A nanobody against a bacterial PTS EIIA type-4 domain

The target was a bacterial protein containing a PTS EIIA type-4 domain, and the sequence used may represent just one domain of it.

Target: MVTGGLVVTHGKLGEVLVHEVEHLIGRQDSFKSLSTLGMSAGEITEKVHNLIGNDQYIVFTDTPGTSPTIRSYAAIQNDQAVVSGVNIGMLLSFIMNRETIDFRELTERMVRDGRRCVEVKWSRNQQEI

Starting nanobody: QVQLVESGGGLVQPGGRLRLSCAASGFTFPIGFMQWYRQSPGTERELVAAIIGKIGFTDYGDSVKGRFTISRDNAKTTVYLEMNSLKPEDTATYYCSAFSNRKRYWGRGTQVTVSS

The predicted pose of the binder on its target:
């Protein structure tokens, strides 16, 4: 059984992320996006619920506290989770691992991997010639 | 016909090293990513390493990070696992996996035994 993924964002970010992941690693079943643009809070929750049904699903959102996050959280049931702070590293981790790692461990791993993809590198000090 | 053939397993002493190879053939669609998994008797299959060949992205299981290195020969769709500082806990059957066109494929595995 493969865990599904739904990327819910205010604009087209989710659509672009799904497209770029699929460009890198090929088409993926049960991996979709939803733009909340033009939707009420109730419409978002209803649409998310309908898209994920009763299946094992992770709903990815942009940032905590935004409408996509809050309304998606209102839609989830057993064996479903919302993960905010989506980035391409998180989604790649999700896809590569969702067939072989159980649901709870998958959520923990992809969050950890998503965080590892966020780093800063400063210019080197070029005092030496 | 799609095939994944692992090789390079064997018996090695603790602290030793091995290099596993996985040769992929018969794929009609691009391979999206390749992975190494391992399994000991009575345990669940464990992710060891992953690579997305198109961009060179790599990832590792916690227990092997810093000791193992995954790589790919772009010309031949062969994936390698360089295993250094081997421990008895690394004893397992190592499986190659490839994902292509919405489907995951598995090799038959190669045995690695680390024993003093």
């Amino acid at each position: 059984m493969v865990t599904g993924g739904l990327v819910v964002t205010h604009g087209k970010l989710g659509e672009v992320l799904v497209h770029e992941v699929e460009h890198l690693i090929g088409r993926q079943d049960s991996f979709k996006s939803l733009s909340t643009l033009g939707m009420s809070a109730g419409e978002i929750t209803e649409k998310v619920h309908n898209l994920i049904g009763n299946d094992q699903y992770i709903v990815f959102t942009d940032t905590p506290g935004t409408s996509p996050t809050i309304r998606s959280y209102a839609a989830i049931q057993n064996d479903q989770a919302v993960v905010s702070g989506v980035n391409i590293g998180m989604l790649l981790s999700f896809i590569m691992n969702r067939e072989t790692i159980d649901f709870r461990e998958l959520t923990e791993r992809m969050v950890r991997d998503g965080r590892r993809c966020v780093e800063v590198k400063w210019s080197r000090n070029q005092q030496e010639i | 016909q799609v095939q994944l053939v692992e090789s390079g397993g064997g018996l090695v002493q603790p602290g030793g090293r091995l290099r596993l190879s996985c040769a992929a053939s018969g794929f009609t669609f691009p391979i999206g990513f390749m992975q190494w998994y391992r399994q000991s008797p009575g345990t669940e299959r464990e992710l060891v390493a992953a690579i997305i060949g198109k961009i060179g992205f790599t990832d590792y299981g916690d227990s092997v990070k810093g000791r193992f290195t995954i790589s790919r020969d772009n010309a031949k769709t062969t994936v390698y696992l360089e295993m250094n500082s081997l421990k008895p806990e690394d004893t397992a059957t190592y499986y190659c996996s490839a994902f292509s066109n919405r489907k995951r494929y598995w090799g038959r595995g190669t045995q690695v035994t680390v024993s003093s």

Numbering is sequential along each chain, not by an antibody scheme. The site on the target combined helical residues, including hydrophobic Leu24, Ile25, Leu92 and Met96 and basic Arg109, Arg112 and Arg116, with loop residues 27 to 29 and 99 to 101. Every structure and outcome here came from calculation, and none was measured in the laboratory. Each design was made from the running best and compared with it.

The first design had isoleucine in place of the binder's Phe99 and methionine in place of Arg104, both in CDR3, and predicted binding was far weaker. Phe99 had rested against target Gln28, while Arg104 had formed a salt bridge with target Glu99 and a hydrogen bond to the Met96 backbone. Methionine can replace neither bond, but no reliable complex emerged to apportion the blame.

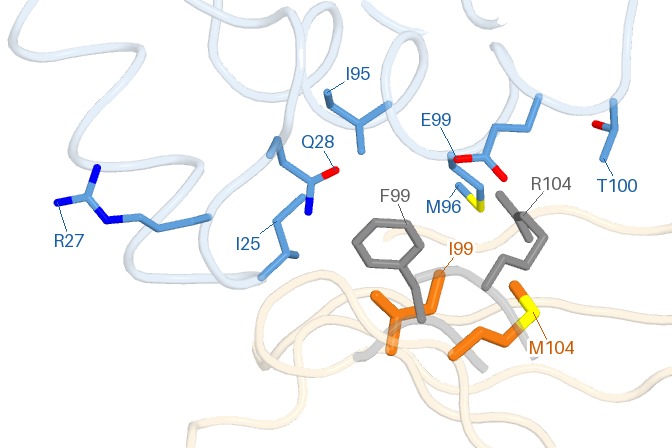
Ile99 and Met104 near target Gln28, Met96 and Glu99, with old side chains gray, new ones orange and target residues blue. These views use one predicted model apiece and draw its polar contacts as dashes; the description keeps to bonds found in a majority of the models.

Threonine in place of Arg102, in CDR3, left predicted binding about the same, and the starting design stayed the running best. The arginine had paired with target Asp29 but also lay against like-charged Arg27. Threonine hardly reached either, so an attraction and a repulsion may have been lost together.

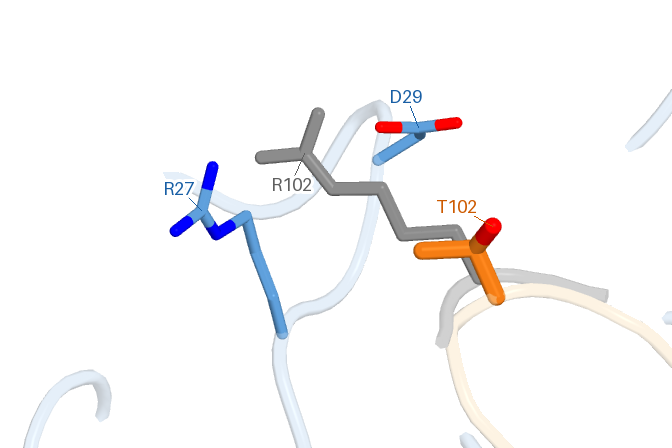
Threonine in place of Arg102, with target Arg27 and Asp29.

A design with serine in place of Gly32 in CDR1 and alanine in place of Ile52 in CDR2 was disfavored by the calculation. Serine gained a hydrogen bond to the target's Ile25 backbone, but alanine gave up isoleucine's packing against Ile25, Leu92 and Met96. The binder's Phe33 and Lys54 also lost contacts, suggesting a looser fit on the hydrophobic patch.

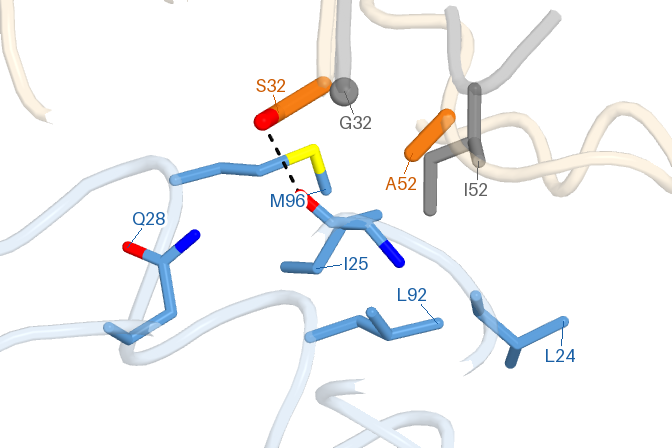
Ser32 and Ala52 near target Ile25, Leu92 and Met96.

Valine in place of Gly32, with proline in place of Phe99, was predicted to impair binding severely. No trustworthy pose was found. Valine added bulk beside target Leu24 and Ile25, while proline removed the ring against Gln28 and constrained the backbone; either could have been responsible.

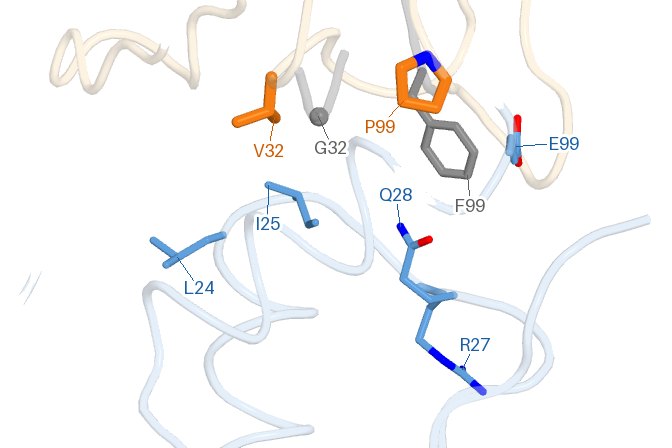
Val32 and Pro99 laid onto the earlier pose, near target Leu24, Ile25 and Gln28.

With leucine in place of Gly32 and serine in place of Phe33, predicted binding was again far weaker. The binder could not be placed with confidence. Phe33 had covered target Ile25 and Met96, which a small polar serine would be unlikely to do, though leucine may have contributed too.

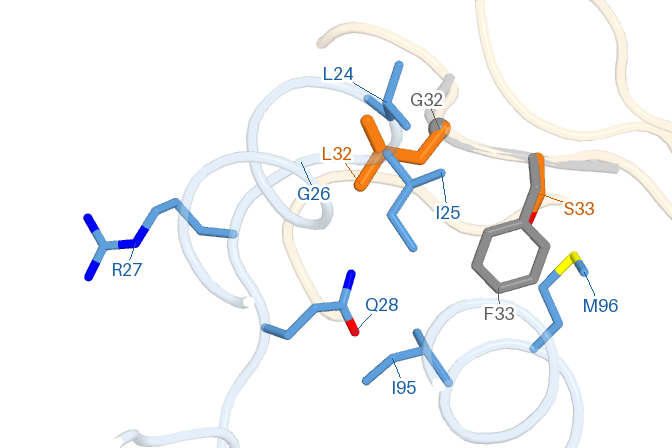
Leu32 and Ser33 laid onto the earlier pose, near target Ile25 and Met96.

Methionine in place of Phe57 in CDR2, with aspartate in place of Arg102, was strongly disfavored by the calculation. The pose was uncertain, but the changes removed a ring from target Met96 and put a negative charge where arginine had paired with Asp29.

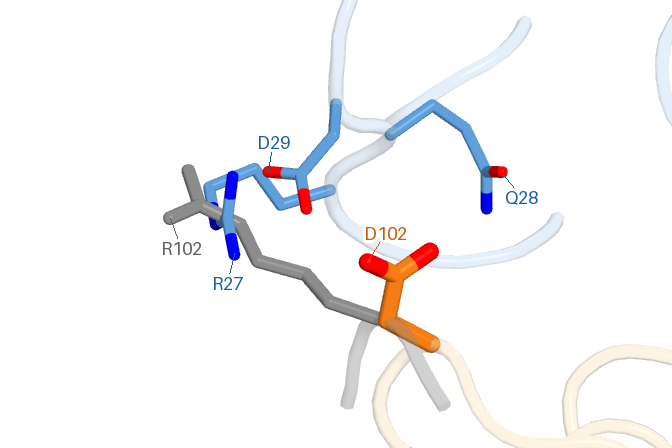
Aspartate in place of Arg102, with target Arg27, Gln28 and Asp29.

Glycine in place of Ala50, in CDR2, was predicted to improve binding, and this design became the running best. Alanine had pressed on target Met96, whereas glycine only grazed it, and the binder's Asp59 gained a hydrogen bond to target Asn97. Removing one methyl group may have let the surfaces settle closer.

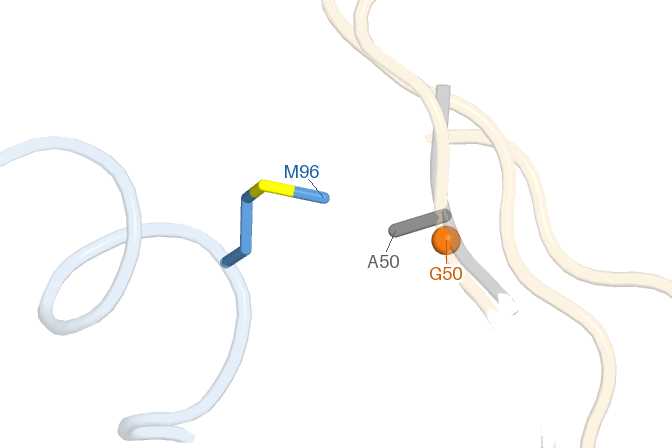
Glycine in place of Ala50, with target Met96.

The next design had valine in place of Ile52 and asparagine in place of Phe99; predicted binding was stronger, and both changes were carried forward. Valine lost target Leu92 but kept Ile25 and Met96. Asparagine hydrogen-bonded to target Gln28, a natural partner for an amide, and the binder's Phe33 now reached Ile95. Neither change could be credited alone.

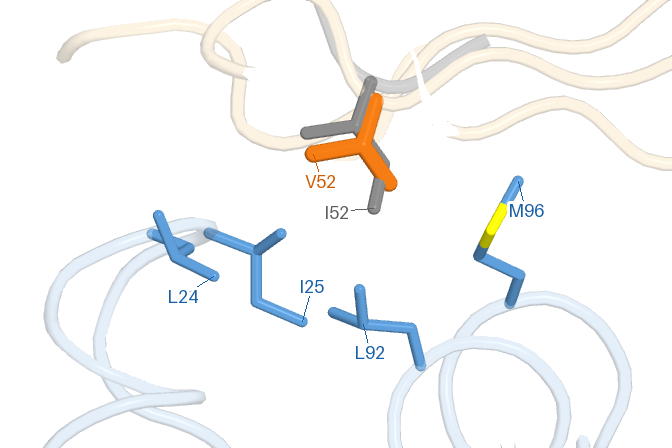
Valine in place of Ile52, with target Ile25, Leu92 and Met96.

Glutamate in place of Ile55, in CDR2, was predicted to impair binding greatly. Isoleucine had lain against target Leu24, but glutamate made no lasting contact, and neighboring Lys54 lost its hold on target His23 and Leu24. A carboxylate was probably a poor match for this nonpolar edge.

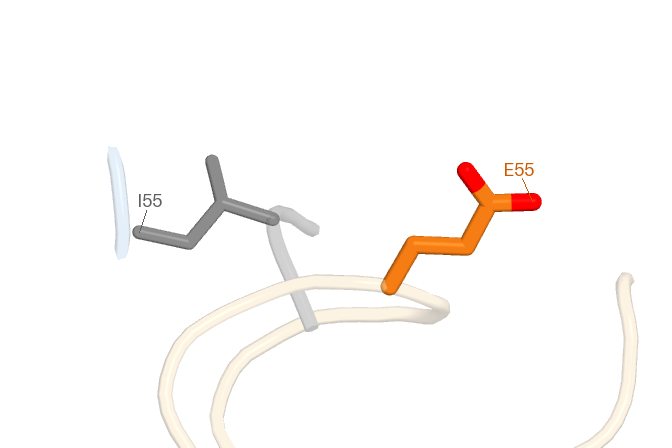
Glutamate in place of Ile55, with the old binder laid onto the new pose and no target residue near enough to draw.

With alanine in place of Gly50, predicted binding was far weaker. The methyl group met target Met96 again, while the binder's Gln35 lost its packing there, and hydrogen bonds from Asp59 to target Asn97 and from the Thr58 backbone to target Arg116 disappeared. Asp59 gained a salt bridge to Arg116, yet the result supported the inference that Met96 needed room.

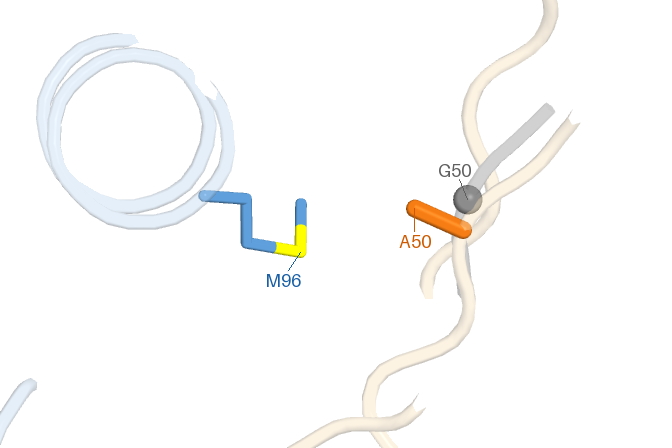
Alanine in place of Gly50, with target Met96.

Isoleucine in place of Gln35 in CDR1, together with lysine in place of Arg104, was strongly disfavored by the calculation. Glutamine had hydrogen-bonded to target Asn97 and the Met96 backbone, which isoleucine cannot do. Lysine kept the salt bridge to target Glu99 but lost arginine's bond to that same backbone. The binder's Tyr37 also lost its bond to target Thr100, so the polar network had thinned broadly.

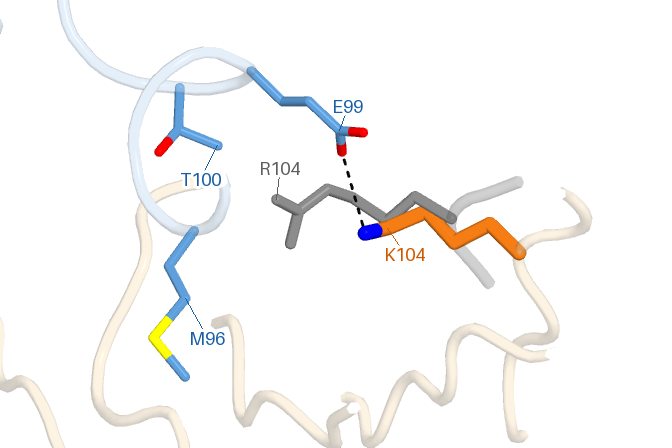
Lysine in place of Arg104, with target Met96, Glu99 and Thr100.

A design with methionine in place of Gly53 and arginine in place of Lys54, both in CDR2, was favored by the calculation and became the running best. Position 53 made no persistent target contact before or after. Arginine leaned on target Leu24 as lysine had, but lacked its hydrogen bond to the His23 backbone. The contacts did not explain the gain.

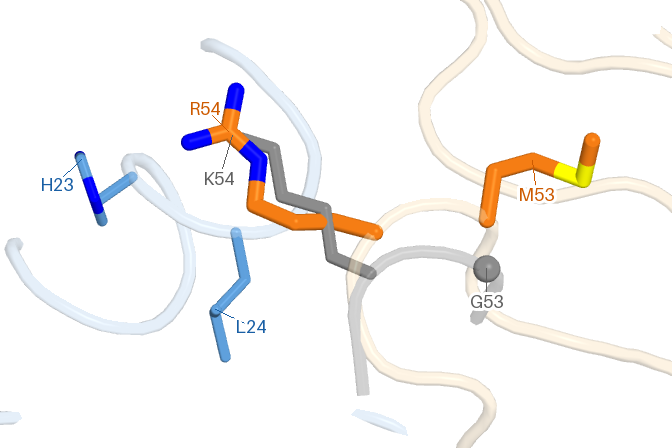
Met53 and Arg54, with target His23 and Leu24.

Alanine in place of both Gly32 and Phe57 made predicted binding far weaker. By then the Phe57 ring lay among target Gly89, Leu92, Met96, Arg116 and Cys117, and alanine kept none of these contacts. Ala32 met target Ile25, but the binder's Phe33 and Val52 lost it. Both the missing ring and crowding at Ile25 were plausible causes.

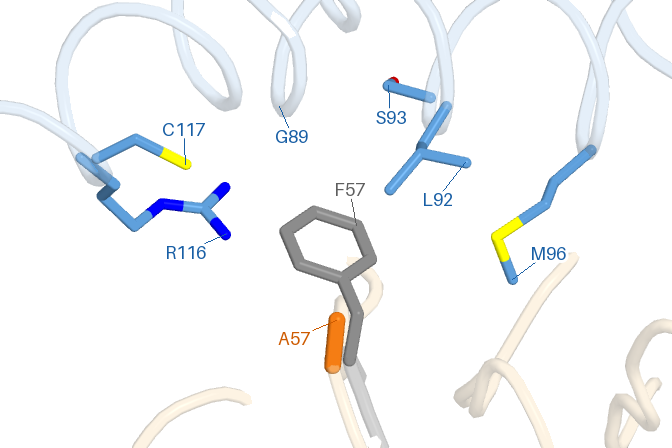
Alanine in place of Phe57, with target Gly89, Leu92, Met96, Arg116 and Cys117.

Leucine in place of Phe33, with glycine in place of Arg102, was predicted to impair binding. Leucine held target Ile25 and Met96 but fell short of Ile95, and glycine gave up the salt bridge to Asp29. Since threonine had been tolerated at 102, the smaller residue at 33 was suspect, though glycine might also have loosened CDR3.

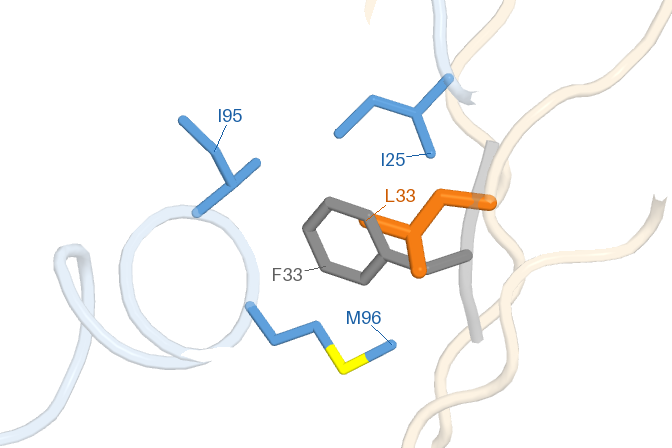
Leucine in place of Phe33, with target Ile25, Ile95 and Met96.

The calculation disfavored a design with alanine in place of Gly50 and phenylalanine in place of Asn99. Both restored side chains added packing, against target Met96 and Gln28 respectively, where their predecessors had only brushed the target. The loss agreed with the earlier results for alanine at 50 and left the effect at 99 unresolved.

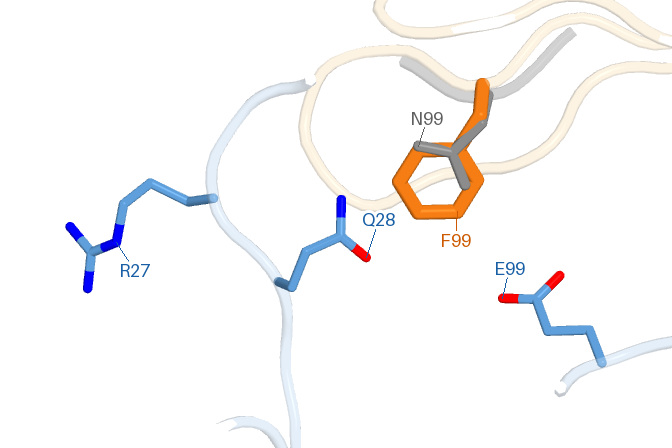
Phenylalanine in place of Asn99, with target Arg27, Gln28 and Glu99.

With lysine in place of Phe33 and aspartate in place of Arg102, predicted binding was far weaker. No dependable complex was obtained. In the earlier pose, lysine would have brought a charge onto target Ile25, Ile95 and Met96, and aspartate would have faced like-charged Asp29.

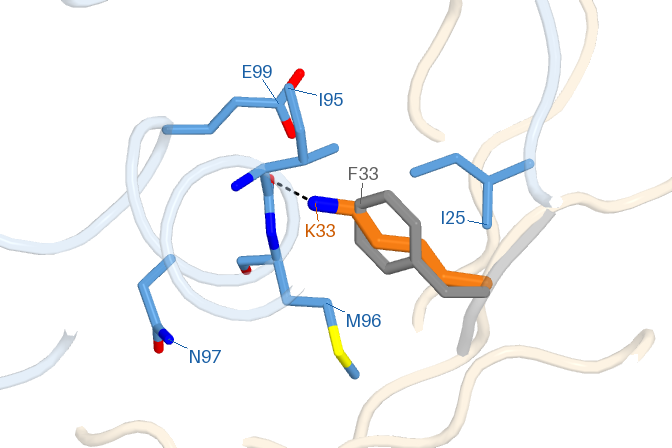
Lysine in place of Phe33, with target Ile25, Ile95 and Met96.

Isoleucine in place of Gly32, with leucine in place of Ile51 in CDR2, was strongly disfavored by the calculation. Position 51 stayed at the fringe of target Met96. Ile32 packed against target Ile25, but the binder's Phe33 and Val52 lost that residue and Arg54 lost Leu24, suggesting that the new side chain displaced better contacts.

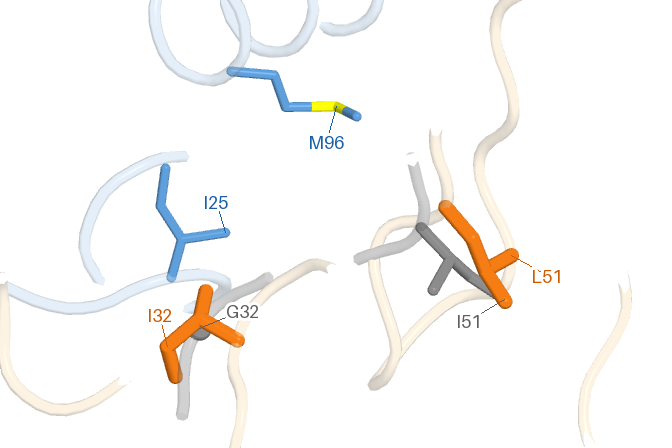
Ile32 and Leu51, with target Ile25 and Met96.

The best design overall carried Gly50, Val52, Met53, Arg54 and Asn99. Its predicted binding was far stronger than that of the start, and its interface was modelled with confidence.

Final nanobody: QVQLVESGGGLVQPGGRLRLSCAASGFTFPIGFMQWYRQSPGTERELVAGIVMRIGFTDYGDSVKGRFTISRDNAKTTVYLEMNSLKPEDTATYYCSANSNRKRYWGRGTQVTVSS

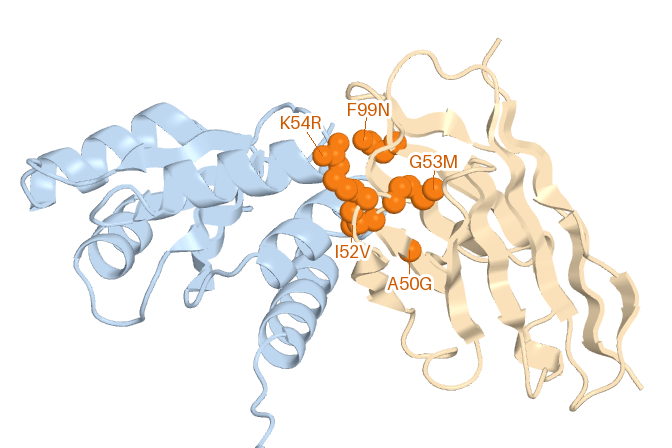
The final complex, with the target pale blue, the binder pale orange and side chains that differ from the start as orange spheres.

For this target, the predictions favored hydrophobic cover around Ile25 and Met96, supplied by aromatic rings at binder positions 33 and 57 and a branched aliphatic residue at 52, with isoleucine at 55 against target Leu24. They also favored room: glycine at 50 beside Met96 and, less certainly, glycine at 32, where every replacement fared worse but always alongside another change.

Around that core, the favored designs kept polar partners. The binder's Gln35 and Arg104 bonded to the target's Met96 backbone, Arg104 paired with Glu99, Tyr37 bonded to Thr100, and Asp59 and Asp62 met Arg109 and Arg112, although the contacts of Tyr37 and the two aspartates were never tested directly. Position 102 tolerated threonine. The predictions argued against even a methyl group at 50 and against glutamate at 55 and, on the weaker evidence of paired changes, against shrinking or charging the aromatic positions, removing hydrogen bonds to the Met96 backbone, or placing aspartate opposite target Asp29.